Designing an antibody Fv against an SMI1/KNR4 family protein

The target is an SMI1/KNR4 family protein from Capnocytophaga sputigena, and the sequence used here may be a single domain of it. The site in question is a surface of helices and loops with a mix of charged, polar and hydrophobic side chains.

Target sequence: MNYLKKLQQSDEFEYCEGATAEEIQIVETSLGVLLPKAYVKFLNECGSCNFGDTYINGVYKEDGTLSYPVVELTKQLREELNVPDDFLVLNYEINEYLILYKVSKNRYSQRFKSI

Starting Fv: VH: EVQLVQSGAEVKKPGASVKVSCKASGYTTSKDSTYWVRQAPGQGLEWIGEIDLEDLKKNFNEKFKSRATLTVDTSTSTAYLELSSLRSEDTAVYYCARIHLRIYWGQGTLVTVSS VL: DIQMTQSPSSLSASVGDRVTITCKASQNIDDDLAWFQQKPGKAPKGLIRSGDILLSGVPSRFSGSGSGTDFTLTISSLQPEDFATYYCQQFYSDVYTFGQGTKVEIK

Co-folded model of the target and the binder:
Amino acid sequence: MNYLKKLQQSDEFEYCEGATAEEIQIVETSLGVLLPKAYVKFLNECGSCNFGDTYINGVYKEDGTLSYPVVELTKQLREELNVPDDFLVLNYEINEYLILYKVSKNRYSQRFKSI
Amino acid sequence: EVQLVQSGAEVKKPGASVKVSCKASGYTTSKDSTYWVRQAPGQGLEWIGEIDLEDLKKNFNEKFKSRATLTVDTSTSTAYLELSSLRSEDTAVYYCARIHLRIYWGQGTLVTVSS
Amino acid sequence: DIQMTQSPSSLSASVGDRVTITCKASQNIDDDLAWFQQKPGKAPKGLIRSGDILLSGVPSRFSGSGSGTDFTLTISSLQPEDFATYYCQQFYSDVYTFGQGTKVEIK
């Protein structure tokens, strides 16, 4: 199922240039996490996006400018809000909401460890 | 960039033990794990076992569990594989690999078991 | 232990050919599969993780597909430097078994 391609057809869905494998690896090394497959596909196909007023941060590329908002925001909130280091911060709106995405830190396996 | 440097080649007699070292440099984290692989001449890759550098939990291929010992010296960032009761079929190149976001490999250590 | 069976065990192909290598797991491993390339006398090199995610620095002619039990590595246009042995490895269980390898020879 390619939900990203269906979203890319919507007038309310805006996205930027997709990230390369090297840029995606920079996100992983900068945050010390192994990214989930769905988020890797999102970064590769969209980079970053918004749907209406809601932003999903990723890698931002436009007109030769390259930045890593998901890295910047996640590092900031790890420090400021003690967000655990096995989460990404996909969006933060002060006094409204915080969008977190749990990730893997140190294994190629995507299974949860037994509790 | 992480580099893994292994100890030099060894020649052993049947019944002896061998201890191969694997030193990490470049960067090091206690959140990695190290696994060991061997390759007999002309043969494929065979996974031996893993030690998690954070909690020191070990997992082994059952074939090796009774003869293999995995240890780590965190002060020197060095992992060790010890294989006891050597036989001629243990002649192989032994690799360490470190799992952190990618798999990094040592250069290999040839262990020759002969009379 | 999860058995990983590669097919074929070896193949010969010409430069420019499309090459496919399969890996079959003895049970479901979700997407927890990586592909490696190994050249003679060298340590393995990662190509693909999670079944189909291309690693940084790997040429785009390499691709992976599949999930569950059946996985494929594809080289879309074989180059002389692609002479090597290719391995799959599963990370689903605690014992990270390899496939037996597929040797790719140019010609």

Numbering runs sequentially along each chain, and binder residues are marked VH or VL. Every structure and binding outcome here is computed, not measured. The starting Fv has no reliable pose on the target, and it stands as the best design so far when the swaps begin.

Computationally, the mutant carrying VL R49I binds less well than the starting design. The swap replaces a long, positively charged framework side chain just before CDR-L2 with a branched hydrophobic one. Neither version docks convincingly, so the loss cannot be traced to a contact.

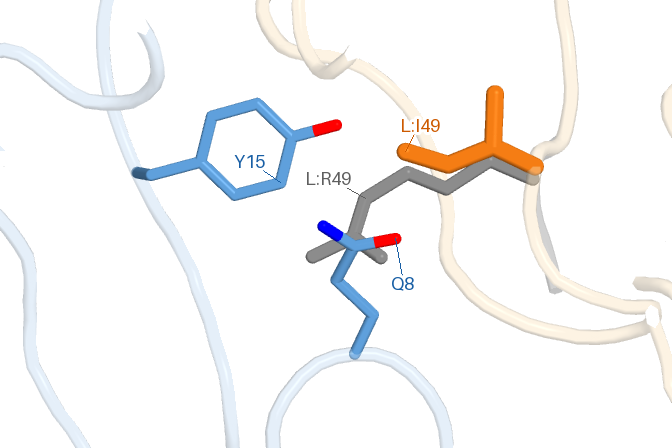
VL R49I near target Gln8 and Tyr15, with the old binder laid onto the new pose, the old side chain in gray, the new one in orange and target residues in blue. Dashes in these pictures mark polar contacts in a single prediction; some don't hold up in repeat predictions, and the text doesn't count them.

Made together, VL D32L and VL D94E weaken predicted affinity. The first turns an acid in CDR-L1 into a hydrophobe, and the second lengthens an acid in CDR-L3. The pose remains uncertain, and the effects of the two swaps cannot be separated.

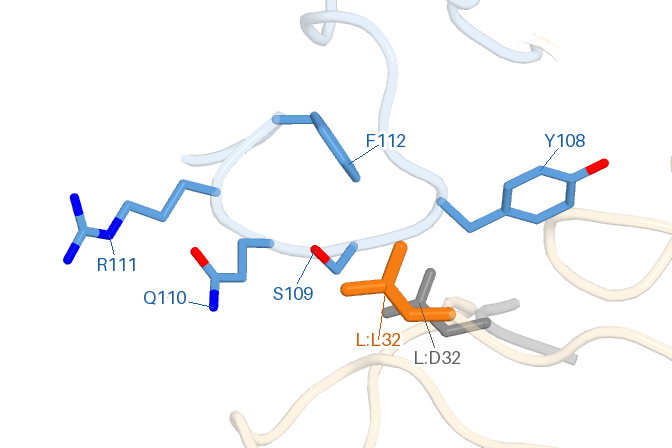
VL D32L with the target stretch from Tyr108 to Phe112.

The next mutant combines VH K31F and VH R102N, and its modelled hold on the target is looser. It gives up positive charge in both CDR-H1 and CDR-H3, taking on an aromatic ring and a short amide instead. No dependable interface forms to show which swap matters.

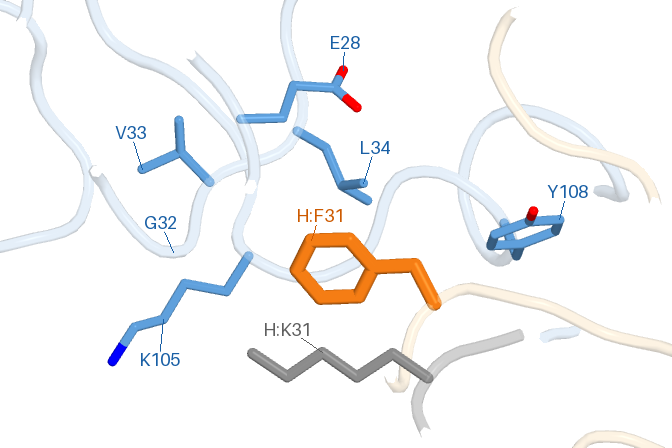
VH K31F with target Glu28, Leu34, Lys105 and Tyr108, the old binder laid onto the new pose.

For VH H100L with VL D32N, the predicted verdict is a loss. Leucine removes a polar ring from CDR-H3, while asparagine keeps the shape of the CDR-L1 aspartate without its charge. Both mutants that remove VL Asp32 fare worse, but each carries a second swap and neither has a settled pose.

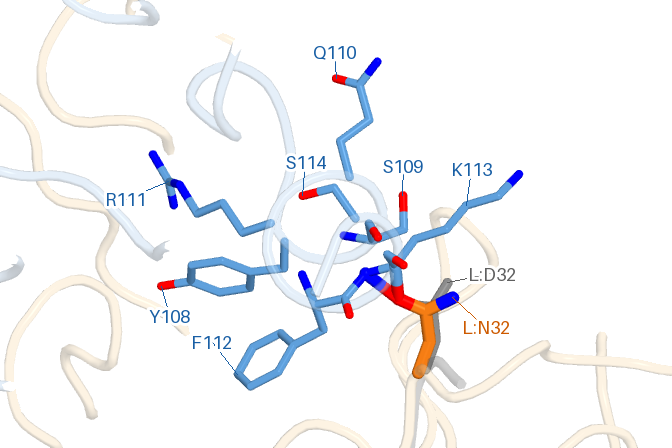
VL D32N with the target stretch from Tyr108 to Ser114.

VL L55Y renders the binder less sticky toward the target in the model. Tyrosine brings a larger ring and a hydroxyl to CDR-L2, yet the Fv still finds no definite placement.

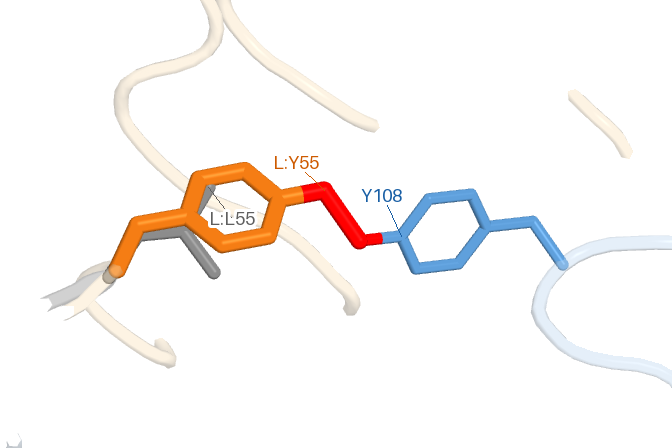
VL L55Y with target Tyr108.

With VH L101D in place, the binder is predicted to underperform the starting design. This puts a charge where CDR-H3 had a hydrophobic side chain. Aspartate is costly to remove from water unless it finds a partner, though without a trustworthy pose that is only a possible explanation.

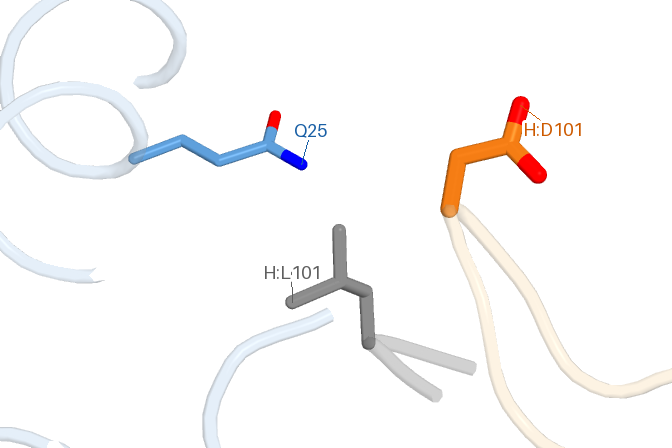
VH L101D with target Gln25, the old binder laid onto the new pose.

The mutant carrying VL D31S and VL D52S is computed to bind less favorably than the starting design. Acids in CDR-L1 and CDR-L2 become small, neutral hydroxyl side chains. Docking is again unresolved, and neither swap can be blamed individually.

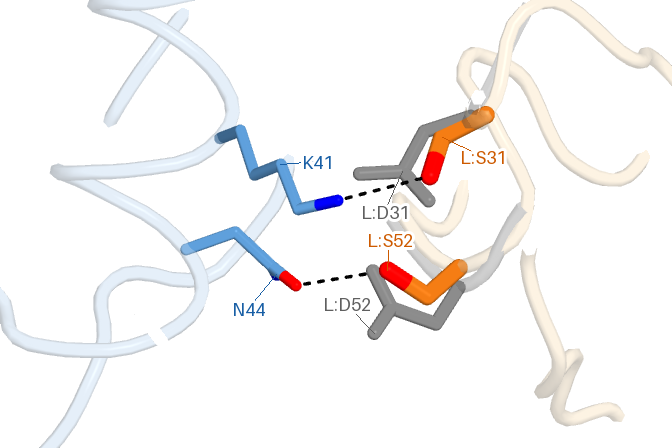
VL D31S and VL D52S with target Lys41 and Asn44, the old binder laid onto the new pose.

On its own, VH R102N lowers predicted affinity. Shortening and neutralizing this CDR-H3 arginine is therefore unfavorable even without VH K31F, although there are no reliable contacts to say why.

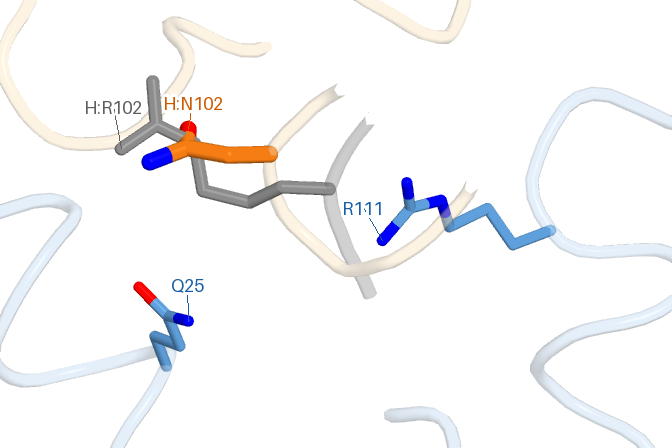
VH R102N with target Gln25 and Arg111, the old binder laid onto the new pose.

The swap VL R49N gives a looser modelled hold. A small polar replacement for this framework arginine fails to help, just as the hydrophobic one does, and the pose stays undetermined. The starting Fv is still the best design so far.

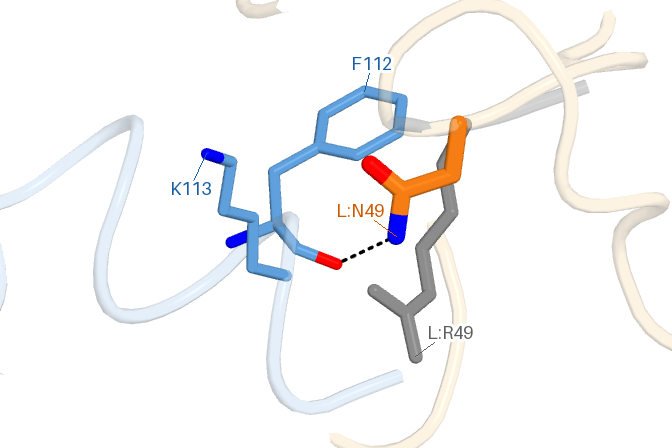
VL R49N with target Phe112 and Lys113, the old binder laid onto the new pose.

For VH I99Q, the predicted verdict is a large gain. The Fv now takes up a defined pose. VH Gln99, at the start of CDR-H3, rests against target Arg107 and hydrogen-bonds to the backbone of Tyr108 and Ser109, as well as to the Ser109 side chain. Isoleucine can offer only a greasy surface, whereas the glutamine amide both donates and accepts hydrogen bonds. Satisfying the polar groups of this target loop is probably what fixes the binder in place. This mutant becomes the best design so far.

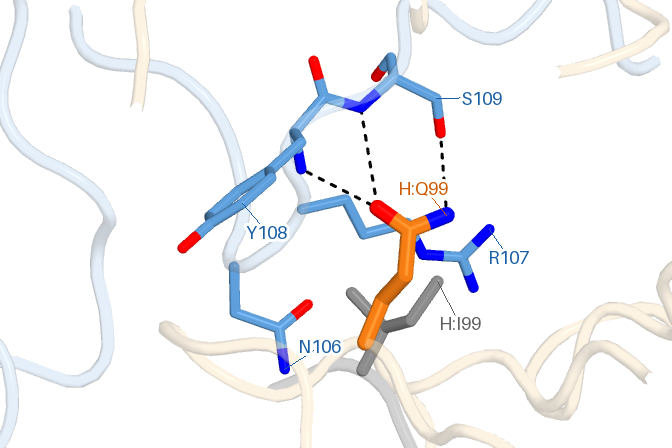
VH I99Q with target Asn106, Arg107, Tyr108 and Ser109.

Together, VH K57E and VH Q99I make the binder far less sticky in the prediction. The defined pose disappears. VH Lys57 in CDR-H2 only grazes target Ser114 before the swap, while VH Gln99 supplies the hydrogen bonds to the Tyr108 and Ser109 segment. The return to isoleucine is the likelier cause, since the starting design also lacks a pose, but the charge reversal may contribute.

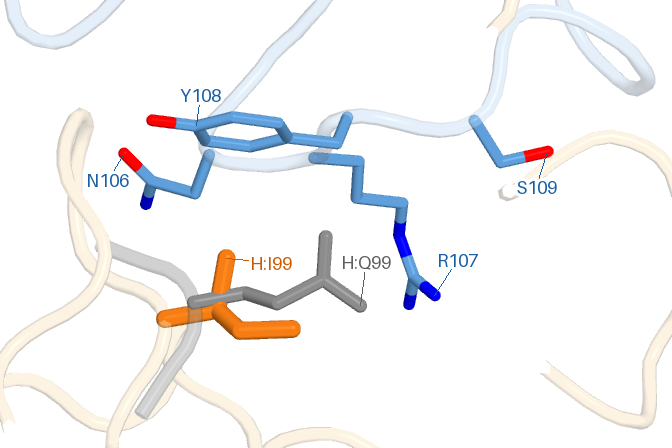
VH Q99I with target Asn106, Arg107, Tyr108 and Ser109.

With VH K57Q in place, the binder is predicted to roughly match the best design so far. The lysine's faint contact with target Ser114 goes, and glutamine makes no lasting contact of its own. Elsewhere, VH Asp52 comes to lie against target Arg111. VH position 57 seems peripheral, with little need for its positive charge. The swap is not kept.

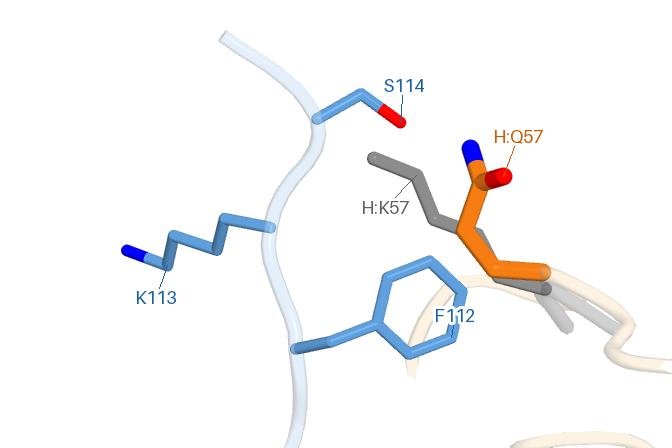
VH K57Q with target Phe112, Lys113 and Ser114.

Computationally, the mutant carrying VH I103A binds far worse than the best design so far. VH Ile103 in CDR-H3 sits against target Tyr108, and with alanine there the Fv no longer docks reliably. A methyl group probably leaves too little nonpolar surface against the ring, and it may also support the CDR-H3 loop less well.

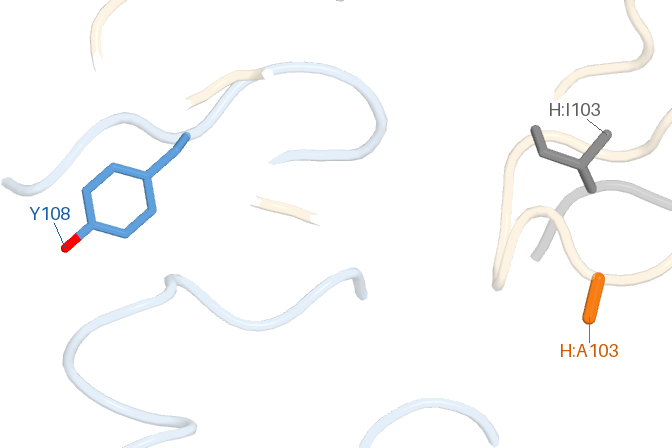
VH I103A with target Tyr108.

VH R102T weakens predicted affinity. The arginine lies along target Gln25, whereas the shorter threonine hydrogen-bonds to Tyr108 instead. VL Ser56 and VL Gly57 also lose their contacts with target Glu22. The new hydrogen bond apparently does not repay the lost grip on the helix. As with asparagine, a short side chain at VH position 102 does worse than a long one.

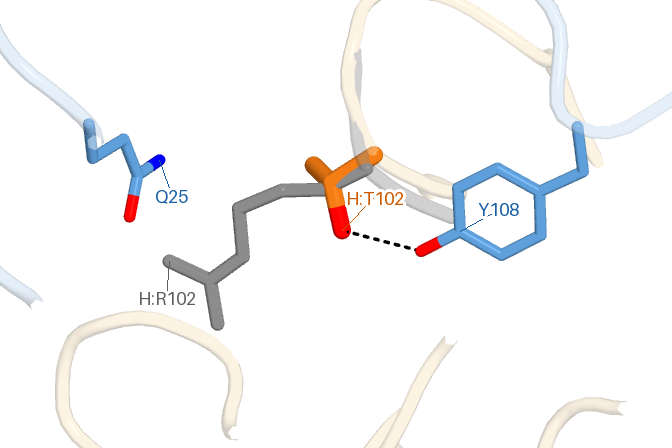
VH R102T with target Gln25 and Tyr108.

The swap VL S56A gives a tighter modelled hold. This CDR-L2 position nestles against target Glu22 and Gln25 both before and after, and VL Asp32 gains a hydrogen bond to target Gln110 elsewhere. The serine hydroxyl shows no hydrogen bond to the target, so alanine may provide the same fit with less polar surface to bury. The local contacts alone do not explain the gain. This mutant, with VH I99Q and VL S56A, is now the best design so far.

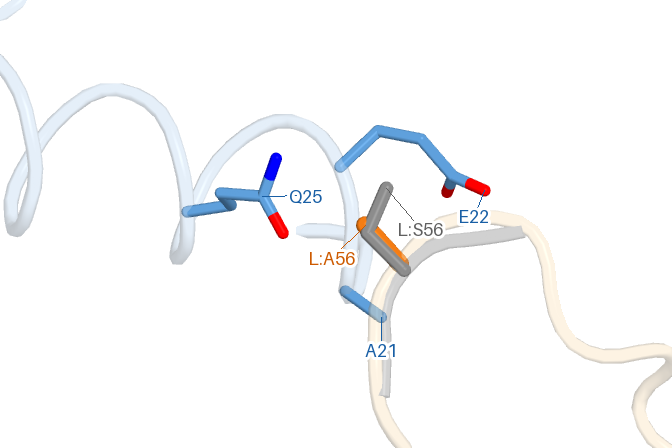
VL S56A with target Ala21, Glu22 and Gln25.

For VL R49Q, the predicted verdict is a heavy loss. In the docked Fv, VL Arg49 forms a salt bridge with target Glu28, hydrogen-bonds to the backbone of Leu35 and lies against Leu34 and Tyr108. With glutamine the pose dissolves. The arginine seems to supply a combination of reach, charge and hydrogen-bond donors that glutamine cannot, and that isoleucine and asparagine also lack.

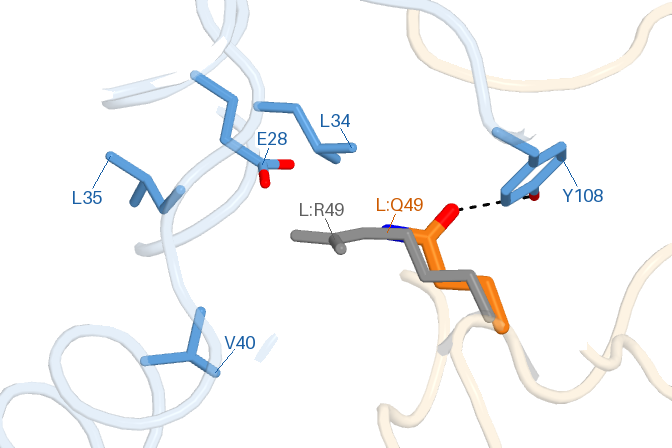
VL R49Q with target Glu28, Leu34, Leu35, Val40 and Tyr108.

Together, VH R102Y and VL L54K make the binder stickier in the prediction. VH Arg102 hydrogen-bonds to target Gln25 in the parent, while the tyrosine spreads across Gln25, Glu28 and Leu34 and hydrogen-bonds to Glu28. VL position 54, in CDR-L2, only brushes target Ala21 with either side chain. Elsewhere, VL Asp32 gains a salt bridge with target Lys105, while VH Lys31 loses one with target Asp85 and VH Asp32 loses a hydrogen bond to target Asn106. A long side chain with a broad face and a polar tip plausibly suits this partly hydrophobic, partly polar spot, but neither swap is tested alone, so the gain belongs to the pair. Both are kept.

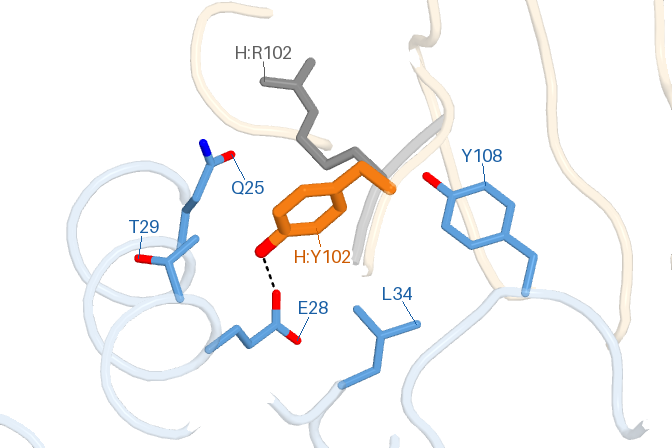
VH R102Y with target Gln25, Glu28, Thr29, Leu34 and Tyr108.

That mutant is the best design overall, carrying VH I99Q, VH R102Y, VL L54K and VL S56A. It is predicted to bind far better than the starting Fv, although confidence in its modelled interface is only moderate.

Final Fv: VH: EVQLVQSGAEVKKPGASVKVSCKASGYTTSKDSTYWVRQAPGQGLEWIGEIDLEDLKKNFNEKFKSRATLTVDTSTSTAYLELSSLRSEDTAVYYCARQHLYIYWGQGTLVTVSS VL: DIQMTQSPSSLSASVGDRVTITCKASQNIDDDLAWFQQKPGKAPKGLIRSGDIKLAGVPSRFSGSGSGTDFTLTISSLQPEDFATYYCQQFYSDVYTFGQGTKVEIK

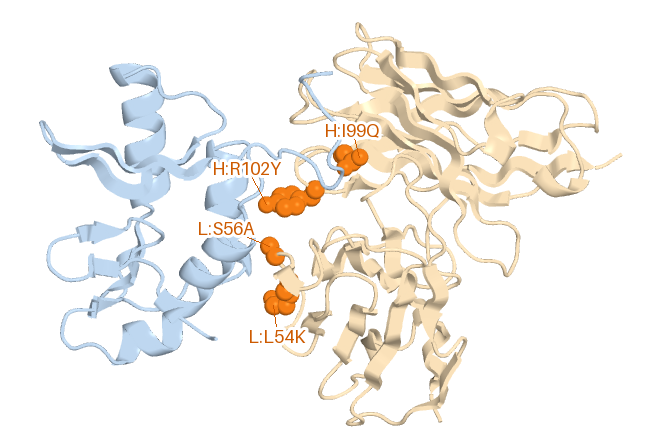
The whole final complex, with the target in pale blue, the binder in pale orange and the side chains that differ from the start as orange spheres.

The predictions favor a binder that grips the target loop from Asn106 to Ser109 together with the surface around Glu28 and Leu34. The best-supported needs are a hydrogen-bonding glutamine at VH 99 for the loop, a substantial hydrophobe at VH 103 against target Tyr108, and arginine at VL 49 for target Glu28. VH 102 appears to need a long side chain, either arginine or the tyrosine tested alongside VL L54K. Alanine is preferred to serine at VL 56, while VH 57 tolerates a neutral replacement.

The final model suggests further preferences, less directly tested. VH Leu101 covers target Thr29, Gly32, Val33 and Leu34, and VL Phe91 and VL Tyr96 meet the Tyr108 and Ser109 segment. Binder acids answer the target's basic residues: VL Asp31 and VL Asp52 pair with Lys37, VL Asp32 with Lys105, VH Asp52 with Arg107, and VH Glu54 with Lys113.

The predictions argue against isoleucine at VH 99, short side chains at VH 102 or VH 103, and replacing VL Arg49. More tentatively, since these swaps are tried only without a reliable pose, they also discourage an acid at VH 101, tyrosine at VL 55, and removal of the acids at VL 31, VL 32 and VL 52.